An antibody that settles on this site has to handle two kinds of chemistry at once. The target, a bacterial DUF1330 domain-containing protein, presents a helix with a glutamate and an arginine side by side, next to strands rich in greasy side chains. Covering the greasy surface is generally favorable, but any charge stripped of its water needs a new partner.

Every structure and binding outcome described here was computed by a structure prediction model, and none was measured.

Target sequence: MPKGYWINHVEEIIDQEAFGRYVTKVNALVERGEFKMIAIGPVAKTQIGAKDMQFAAVAEFETFEKAMSFKSHPDYVDALNEMGDDETKVVKRTSCVVSG

Starting antibody Fv: VH: QVQLVQSGAEVKKPGASVKVSCKAFGYTFTTYIIHWVRQAPGQGLEWVGWIDPKDGKTNYAQKFQGRVTMTRDTSISTAYMELSRLRSDDTAVYYCARNGTYGGINPGLDYWGQGTMVTVSS VL: DIQMTQSPSSVSASVGDRVTIACRASQSIIFYLNWYQQRPGKAPQLLIYAASFLQSGVPSRFSGSGSGTDFTLTINSLQPEDFATYYCQQSYDHPATFGGGTKLEIK

The predicted pose of the binder on its target:
């Protein structure tokens, strides 16, 4: 079974407190073993591209199928709720899913 | 501000049980996993397990499986660890510690309780 | 279980010295490596997380490096309060195993 990956880039954090609450709940999911962060941190260098991203993260899921479905996982939805109905008032980010 | 305060020292006989409490202050108790770690006199640190206060889910080190029970009471922001069928080699300081949250990285155990000495002797 | 091997088990040094402590994992833990300081009679305190990030309030003379299986804690210009026992810990998989510790003693 191939692994799956979320590749995330954060352009801007608009509401630090709401984003912080979201991240806190996401960290509990990592500890429970739902996925692992295999690269994460402030962007050290923008090599090619028009946008400067502040932060990036690569999440590894045991299966591609889990990576494809995890956005609707009840515990992840609970974390998303910290950012309200419109997360774009909290954070500007991009996220994509790829297969390992 | 963030503080974990543990119950006092215990002296027990072999075969008894002990229940250690860990009361959380200064943060939202249900959003941080609590780990338990012990340290026998003059020895290193040994992971016992964790509890997620949100729903009470636990994960125990295999060596303690069947003898340890971790619970919590969210109304008083308190986690508990109970260890049964105590042996002399369970003599240790037992710590609770909070799983950290910095920057979306799992930052280890950022705040620790003061420790609870449990002495098991005949 | 992932075994964490710490070396040396003890080191004697003087105030102002530079000290390096090593930690090796029995399998790759990527960057899931934490360092703790424990003063006698006290609970451990987090120094470094994710191999190289300083916990808030930790002096900049502490630094961490490494990835995969080999990790290093470095203390530049030792101060009197740095004489303690240091533990590494992996948080990659359960059980979250600790190294055996390194006792740093004043010369």
């Amino acid at each position: 079974m191939p692994k799956g990956y979320w590749i995330n880039h954060v352009e801007e954090i608009i509401d630090q407190e709401a984003f912080g609450r979201y991240v806190t709940k996401v960290n509990a999911l990592v500890e429970r073993g739902e996925f692992k962060m295999i690269a994460i941190g402030p962007v050290a260098k923008t090599q090619i591209g028009a946008k400067d991203m502040q932060f990036a993260a690569v999440a590894e899921f045991e299966t591609f199928e889990k990576a494809m479905s995890f956005k609707s996982h009840p515990d992840y939805v609970d974390a998303l709720n910290e950012m309200g109905d419109d997360e774009t008032k909290v954070v500007k980010r991009t996220s994509c899913v790829v297969s390992g | 501000q963030v503080q974990l305060v543990q119950s006092g020292a215990e002296v027990k006989k072999p075969g008894a049980s002990v229940k250690v409490s860990c009361k959380a202050f200064g943060y939202t108790f249900t959003t941080y996993i609590i780990h338990w770690v012990r340290q026998a006199p003059g020895q290193g640190l040994e992971w016992v397990g964790w509890i997620d206060p949100k729903d009470g889910k636990t994960n125990y080190a295999q060596k303690f499986q069947g003898r340890v029970t971790m619970t919590r009471d969210t109304s008083i922001s308190t986690a508990y660890m109970e260890l049964s069928r105590l042996r002399s080699d369970d003599t240790a300081v037992y710590y609770c510690a909070r799983n950290g949250t910095y920057g979306g990285i799992n930052p280890g155990l950022d705040y620790w309780g003061q420790g609870t000495m449990v002495t098991v002797s005949s | 279980d992932i075994q964490m091997t710490q070396s040396p088990s003890s080191v004697s040094a003087s105030v102002g010295d530079r000290v390096t402590i090593a930690c090796r994992a029995s399998q790759s833990i990527i960057f899931y490596l934490n360092w703790y300081q424990q003063r006698p009679g006290k609970a451990p305190q987090l120094l470094i997380y994710a191999a190289s990030f300083l916990q808030s309030g930790v002096p900049s003379r502490f630094s961490g490096s490494g990835s995969g299986t080999d990790f290093t804690l470095t203390i530049n210009s030792l101060q009197p309060e740095d004489f303690a026992t240091y533990y590494c810990q992996q948080s990659y998989d359960h059980p979250a195993t600790f190294g055996g510790g390194t006792k740093l003693e004043i010369k």

Residues are numbered sequentially along each chain, without an antibody numbering scheme. At the start, the heavy chain mostly faced the target helix carrying Thr24, Glu31 and Arg32, while the light chain lay along target Lys36 to Pro42. Each mutant was made from the best design so far, the incumbent, and compared with it.

## Mutant 1: light-chain 92

Light-chain p.Tyr92Phe removed the hydroxyl from a CDR-L3 tyrosine that rested against target Lys36 and hydrogen-bonded to it through its own backbone. The mutant was predicted to bind more weakly and was set aside. It gave no reliable pose, and because phenylalanine keeps both ring and backbone, the earlier contacts did not explain the loss.

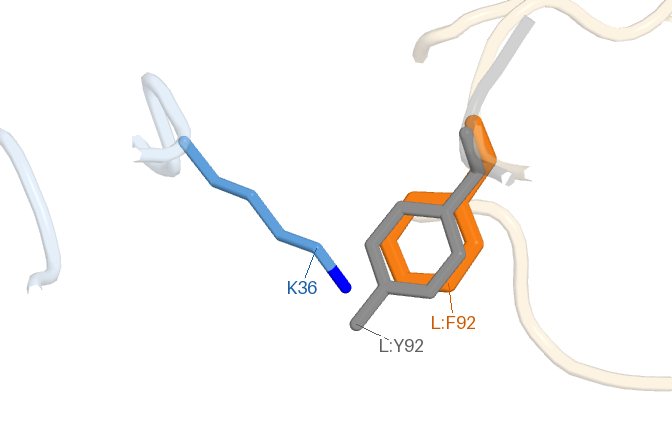
Light-chain p.Tyr92Phe beside target Lys36, with the old side chain in gray, the new one in orange and the target in blue. Each close-up shows one of several predicted models, with close polar atoms joined by dashes; some don't hold up in repeat predictions, and the text doesn't count them.

## Mutant 2: heavy-chain 54 and light-chain 32

Heavy-chain p.Lys54Arg changed a lysine salt-bridged to target Asp75 and Asp78. Alongside it, light-chain p.Tyr32Val replaced a tyrosine that lay against target Met37 and hydrogen-bonded to that residue's backbone. The pair was predicted to bind far more weakly, and its placement was uncertain. Arginine keeps the charge while valine's side chain cannot hydrogen-bond, making valine the likelier cause, though this mutant could not separate them.

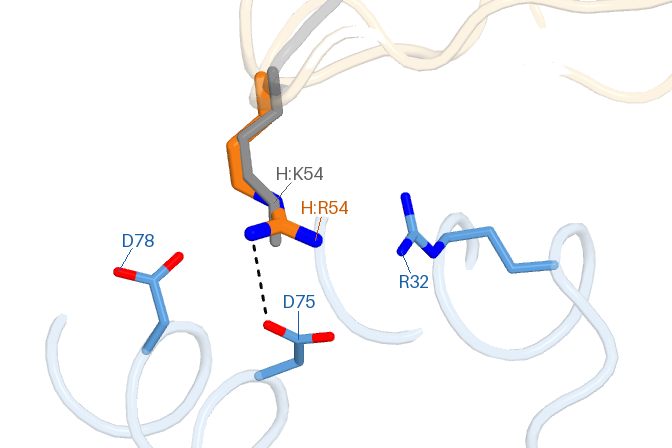
Heavy-chain p.Lys54Arg with target Arg32, Asp75 and Asp78.

## Mutant 3: heavy-chain 31 and light-chain 92

Heavy-chain p.Thr31Ala trimmed a residue that only grazed target Thr24 and Lys25, and light-chain p.Tyr92Ala removed the ring lying against target Lys36. This mutant was predicted to bind more weakly. No dependable structure emerged, but the result fit a preference for tyrosine at light-chain 92, without clearing the heavy-chain edit.

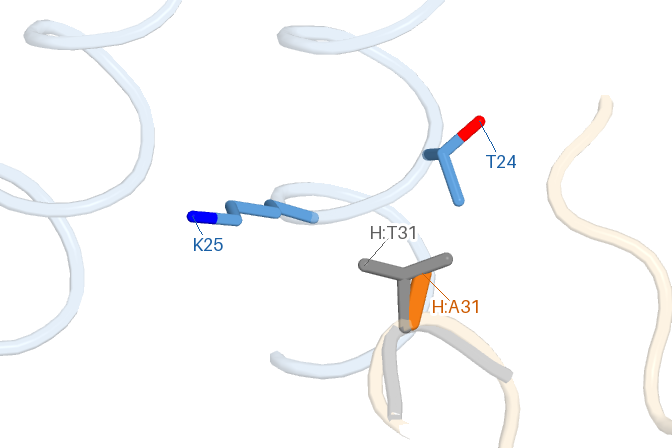
Heavy-chain p.Thr31Ala, laid onto the incumbent's pose, near target Thr24 and Lys25.

## Mutant 4: heavy-chain 103

In CDR-H3, heavy-chain p.Gly103Leu added a side chain where glycine had scarcely reached target Val23 and Phe55. Predicted to bind far more tightly, this mutant became the incumbent. The leucine nestled against target Phe55, and the backbone of heavy-chain Gly100 gained a hydrogen bond to target Asn27. Leucine probably covered a hydrophobic patch that glycine had left open, and may have helped seat the loop.

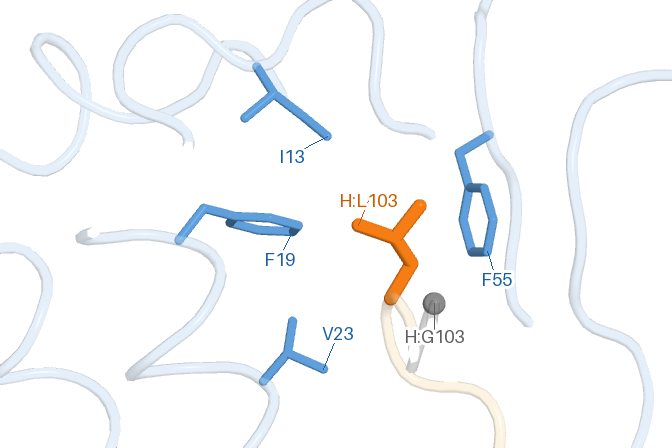
Heavy-chain p.Gly103Leu among target Ile13, Phe19, Val23 and Phe55.

## Mutant 5: heavy-chain 101 and light-chain 94

Heavy-chain p.Thr101Ala shortened a residue touching target Thr24 and Asn27, while light-chain p.His94Gln replaced a hydrogen-bond partner of target Glu31. The resulting antibody was predicted to bind much more weakly and could not be placed with confidence. Lost packing on the helix, altered hydrogen-bond geometry or both could have been responsible.

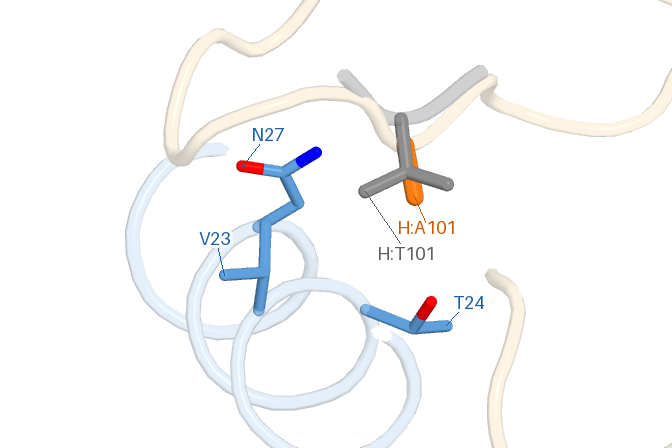
Heavy-chain p.Thr101Ala with target Val23, Thr24 and Asn27.

## Mutant 6: heavy-chain 100

Heavy-chain p.Gly100Arg put a long, charged side chain on the residue whose backbone bonded to target Asn27. The mutant was predicted to bind far more weakly. Its contacts could not be read reliably, but the loop may have needed glycine's small size or unusual backbone freedom to approach the helix.

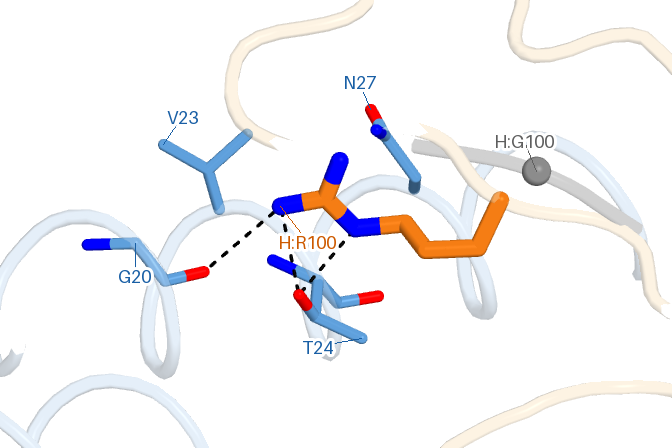
Heavy-chain p.Gly100Arg near target Gly20, Val23, Thr24 and Asn27.

## Mutant 7: heavy-chain 103 and 106

Heavy-chain p.Leu103Met exchanged the leucine on target Phe55, and heavy-chain p.Asn106Tyr enlarged a residue that only brushed target Asn27, Val30 and Glu31. Together they gave a mutant predicted to bind more weakly.

Methionine leaned on target Ile13 instead, and tyrosine met target Val30. Meanwhile, heavy-chain Trp50 lost its hydrogen bond to target Glu31, heavy-chain Asn99 lost its packing there, and heavy-chain Gly100 lost its bond to target Asn27. The new contacts apparently did not repay the disturbance around them.

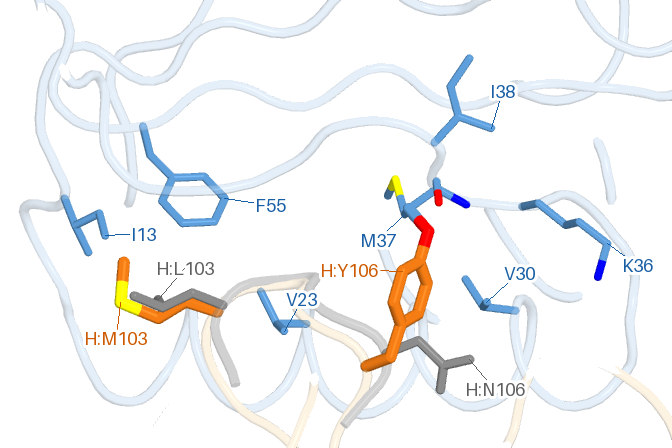
Heavy-chain p.Leu103Met and p.Asn106Tyr with target residues including Ile13, Val30 and Phe55.

## Mutant 8: heavy-chain 55

Heavy-chain p.Asp55Asn neutralized a CDR-H2 aspartate that formed a salt bridge with target Arg32. With this one change, the antibody was predicted to bind far more weakly, and its pose became doubtful. Asparagine is nearly the same shape as aspartate, so the negative charge was probably what mattered.

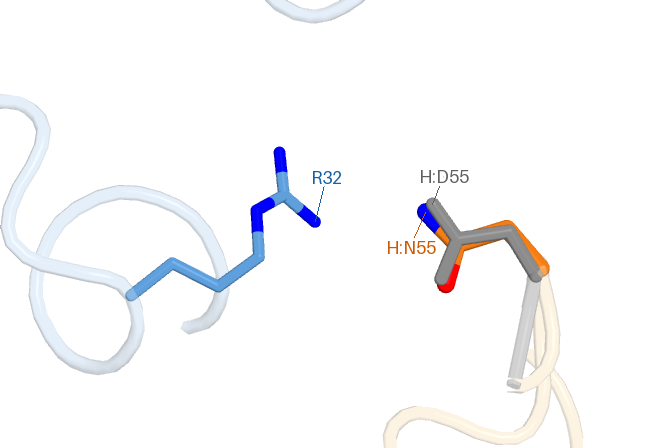
Heavy-chain p.Asp55Asn beside target Arg32.

## Mutant 9: light-chain 32

Light-chain p.Tyr32Phe kept the ring that lay on target Met37 and removed the hydroxyl bonded to that residue's backbone. The mutant was predicted to bind much more weakly. Although no trustworthy complex was available to inspect, the loss of a single oxygen pointed to the hydrogen bond: a bare ring could cover the target's polar backbone without satisfying it.

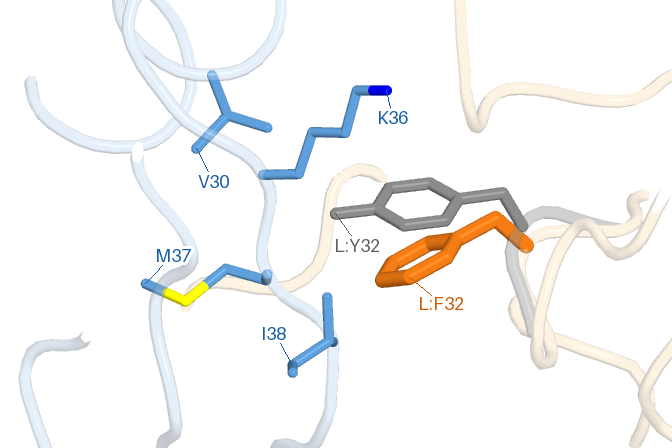
Light-chain p.Tyr32Phe with target Val30, Lys36, Met37 and Ile38.

## Mutant 10: heavy-chain 50 and light-chain 31

Heavy-chain p.Trp50Ser replaced a tryptophan that covered target Glu31 and Arg32 and hydrogen-bonded to the glutamate. Light-chain p.Phe31Thr replaced a ring spanning target Ile38, Ala39 and Ile40. This combination was predicted to bind far more weakly, with no settled pose. Two small polar residues likely left gaps, though the share of each remained unknown.

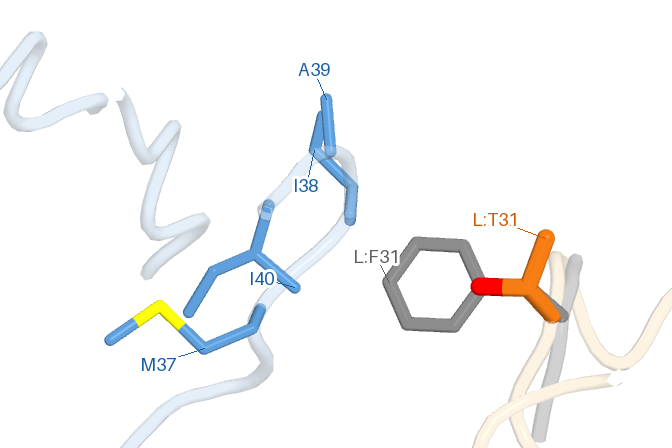
Light-chain p.Phe31Thr, laid onto the incumbent's pose, along target Met37, Ile38, Ala39 and Ile40.

## Mutant 11: heavy-chain 103

Heavy-chain p.Leu103Arg brought a positive charge to the position resting on target Phe55. The arginine version was predicted to bind far more weakly. Its geometry was uncertain, but burying a charge among nonpolar side chains is costly, which fit the idea that leucine had helped through its hydrophobicity as well as its size.

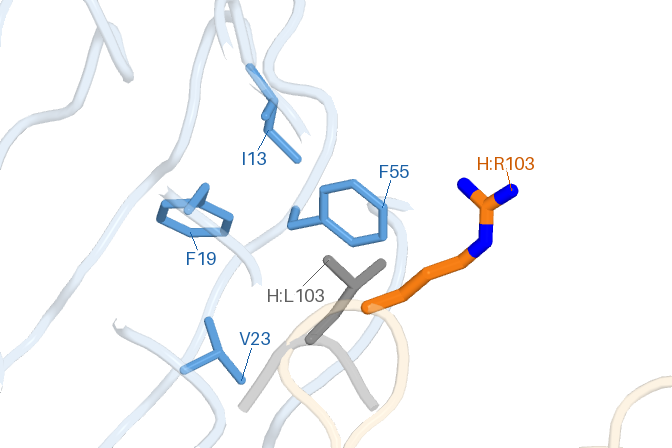
Heavy-chain p.Leu103Arg among target Ile13, Phe19, Val23 and Phe55.

## Mutant 12: heavy-chain 99 and 106

Heavy-chain p.Asn99Glu and p.Asn106Asp made two CDR-H3 residues acidic. The first had pressed against target Glu31, and the second had lightly touched target Asn27, Val30 and Glu31. The mutant was predicted to bind much more weakly and yielded no credible pose. Repulsion between the target glutamate and either or both new carboxylates was the likely reason.

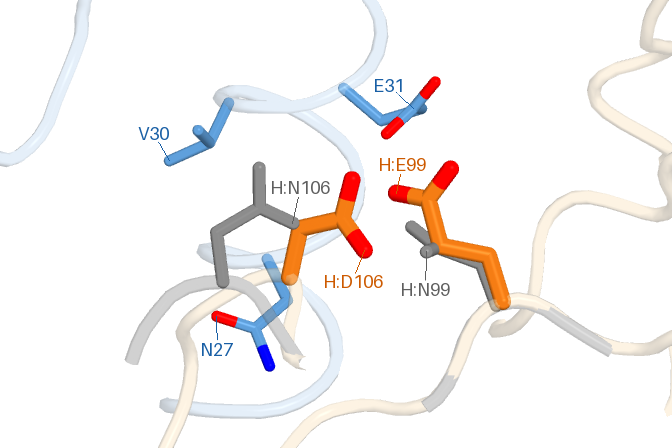
Heavy-chain p.Asn99Glu and p.Asn106Asp, laid onto the incumbent's pose, near target Asn27, Val30 and Glu31.

## Mutant 13: heavy-chain 32 and light-chain 53

Heavy-chain p.Tyr32Gln replaced a ring sitting on target Thr24. Light-chain p.Phe53Tyr added a hydroxyl to a CDR-L2 residue with no consistent target contact in the incumbent. The mutant was predicted to bind more tightly, so both edits were carried forward with heavy-chain Leu103. Glutamine kept the contact with target Thr24, and the new tyrosine lay against target Pro42. That added packing may have helped, but neither edit was tested alone.

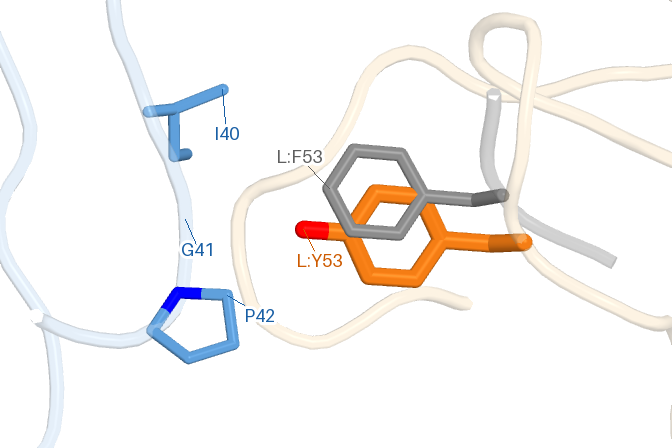
Light-chain p.Phe53Tyr beside target Ile40, Gly41 and Pro42.

## Mutant 14: heavy-chain 32

Heavy-chain p.Gln32Ser shortened the glutamine touching target Thr24. This mutant was predicted to bind more weakly, and glutamine stayed. Serine hardly reached the threonine, and although light-chain His94 gained a hydrogen bond to the backbone of target Glu31, that seemingly did not make up for the lost packing.

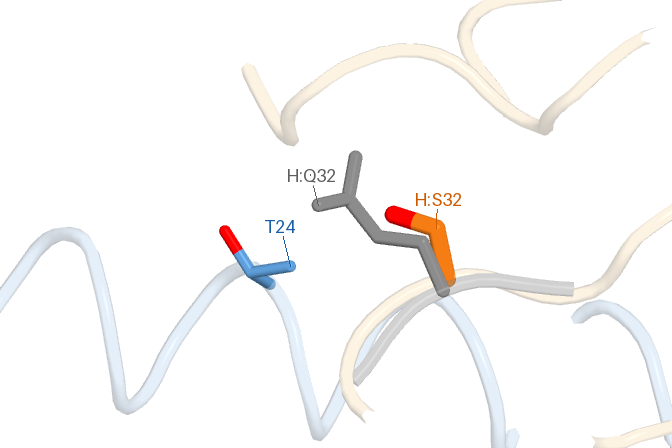
Heavy-chain p.Gln32Ser beside target Thr24.

## Mutant 15: light-chain 96

Light-chain p.Ala96Arg lengthened a CDR-L3 residue that had made no lasting contact with the target. The mutant was predicted to bind more tightly and took over as incumbent.

Arginine formed a salt bridge with target Glu31 and a hydrogen bond to its backbone. Heavy-chain His35 also gained a bond to that glutamate, while light-chain His94 lost one and heavy-chain Trp50 stopped packing against it. Elsewhere, light-chain Phe31 lost touch with target Ala39, and heavy-chain Asp55 came near the like charge of target Asp75. Giving the glutamate a positive partner probably outweighed these costs.

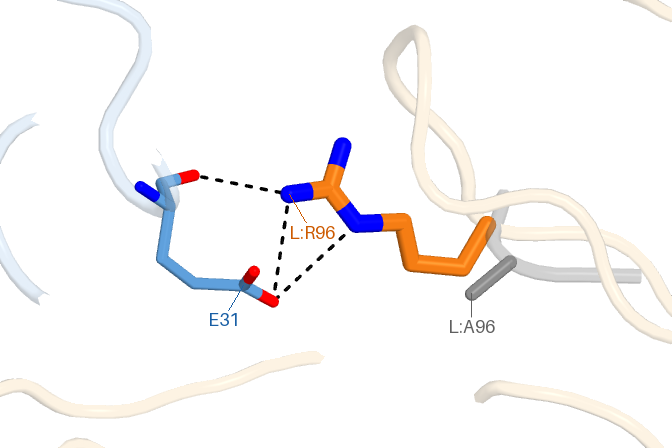
Light-chain p.Ala96Arg beside target Glu31.

## Mutant 16: heavy-chain 101

Heavy-chain p.Thr101Leu placed a larger, nonpolar residue where threonine met target Thr24. The result was predicted to bind more weakly. Leucine kept that contact, but heavy-chain Gln32 lost its own, and light-chain Tyr92 lost its backbone hydrogen bond to target Lys36. The extra bulk may have shifted how the antibody sat.

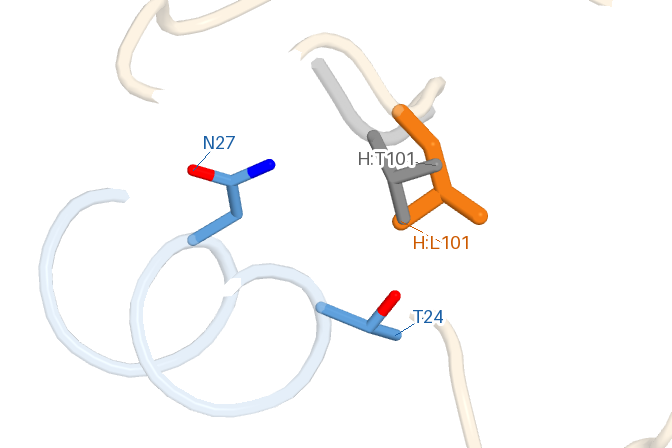
Heavy-chain p.Thr101Leu with target Thr24 and Asn27.

## Mutant 17: light-chain 32

Light-chain p.Tyr32Lys substituted a flexible amine for the tyrosine that both rested on target Met37 and bonded to its backbone. This mutant was predicted to bind more weakly.

Lysine preserved the hydrogen bond but not the packing. Other contacts shifted both ways: heavy-chain Gly100 regained its bond to target Asn27, for example, while target Glu31 lost hydrogen bonds from heavy-chain His35 and light-chain Arg96. Taken with the valine and phenylalanine mutants, this suggested that the position needed both a ring and a hydrogen-bonding group.

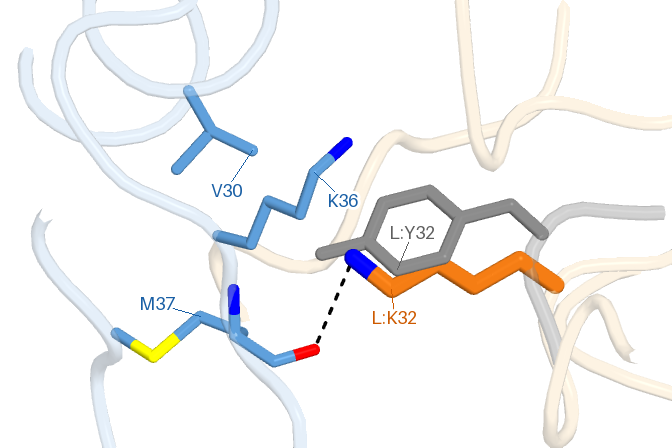
Light-chain p.Tyr32Lys with target Val30, Lys36 and Met37.

## The best design

Mutant 15 ranked highest and was predicted to bind far more tightly than the starting antibody. It carried heavy-chain p.Tyr32Gln and p.Gly103Leu with light-chain p.Phe53Tyr and p.Ala96Arg. In its confidently modelled interface, heavy-chain Leu103 touched both target Phe19 and Phe55, although light-chain Tyr53 no longer made a steady contact.

Final sequence: VH: QVQLVQSGAEVKKPGASVKVSCKAFGYTFTTQIIHWVRQAPGQGLEWVGWIDPKDGKTNYAQKFQGRVTMTRDTSISTAYMELSRLRSDDTAVYYCARNGTYLGINPGLDYWGQGTMVTVSS VL: DIQMTQSPSSVSASVGDRVTIACRASQSIIFYLNWYQQRPGKAPQLLIYAASYLQSGVPSRFSGSGSGTDFTLTINSLQPEDFATYYCQQSYDHPRTFGGGTKLEIK

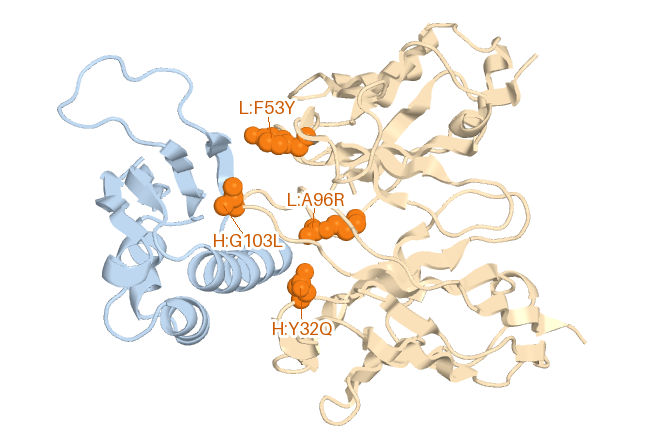
The whole final complex, with the target in pale blue, the antibody in pale orange and side chains that differ from the start as orange spheres.

## What this target wants

The predictions favored a partner for each of the helix's neighboring charges. Target Glu31 was best served by light-chain Arg96, with hydrogen bonds from heavy-chain His35 and Asn106. Target Arg32 paired with heavy-chain Asp52 and Asp55, while heavy-chain Lys54 reached target Asp75 and Asp78.

On the nonpolar surface, they favored leucine at heavy-chain 103 against target Phe19 and Phe55, and aromatic residues along the strand: light-chain Phe31, Tyr92 and especially Tyr32, with its hydroxyl on the backbone of target Met37. Near target Thr24, they preferred a compact heavy-chain Gly100 and Thr101, and a side chain with glutamine's reach at heavy-chain 32.

The predictions argued against adding acids beside target Glu31, neutralizing heavy-chain Asp55, putting charge into the hydrophobic patch, enlarging heavy-chain 100 or 101, and stripping the hydroxyl from light-chain Tyr32 or Tyr92.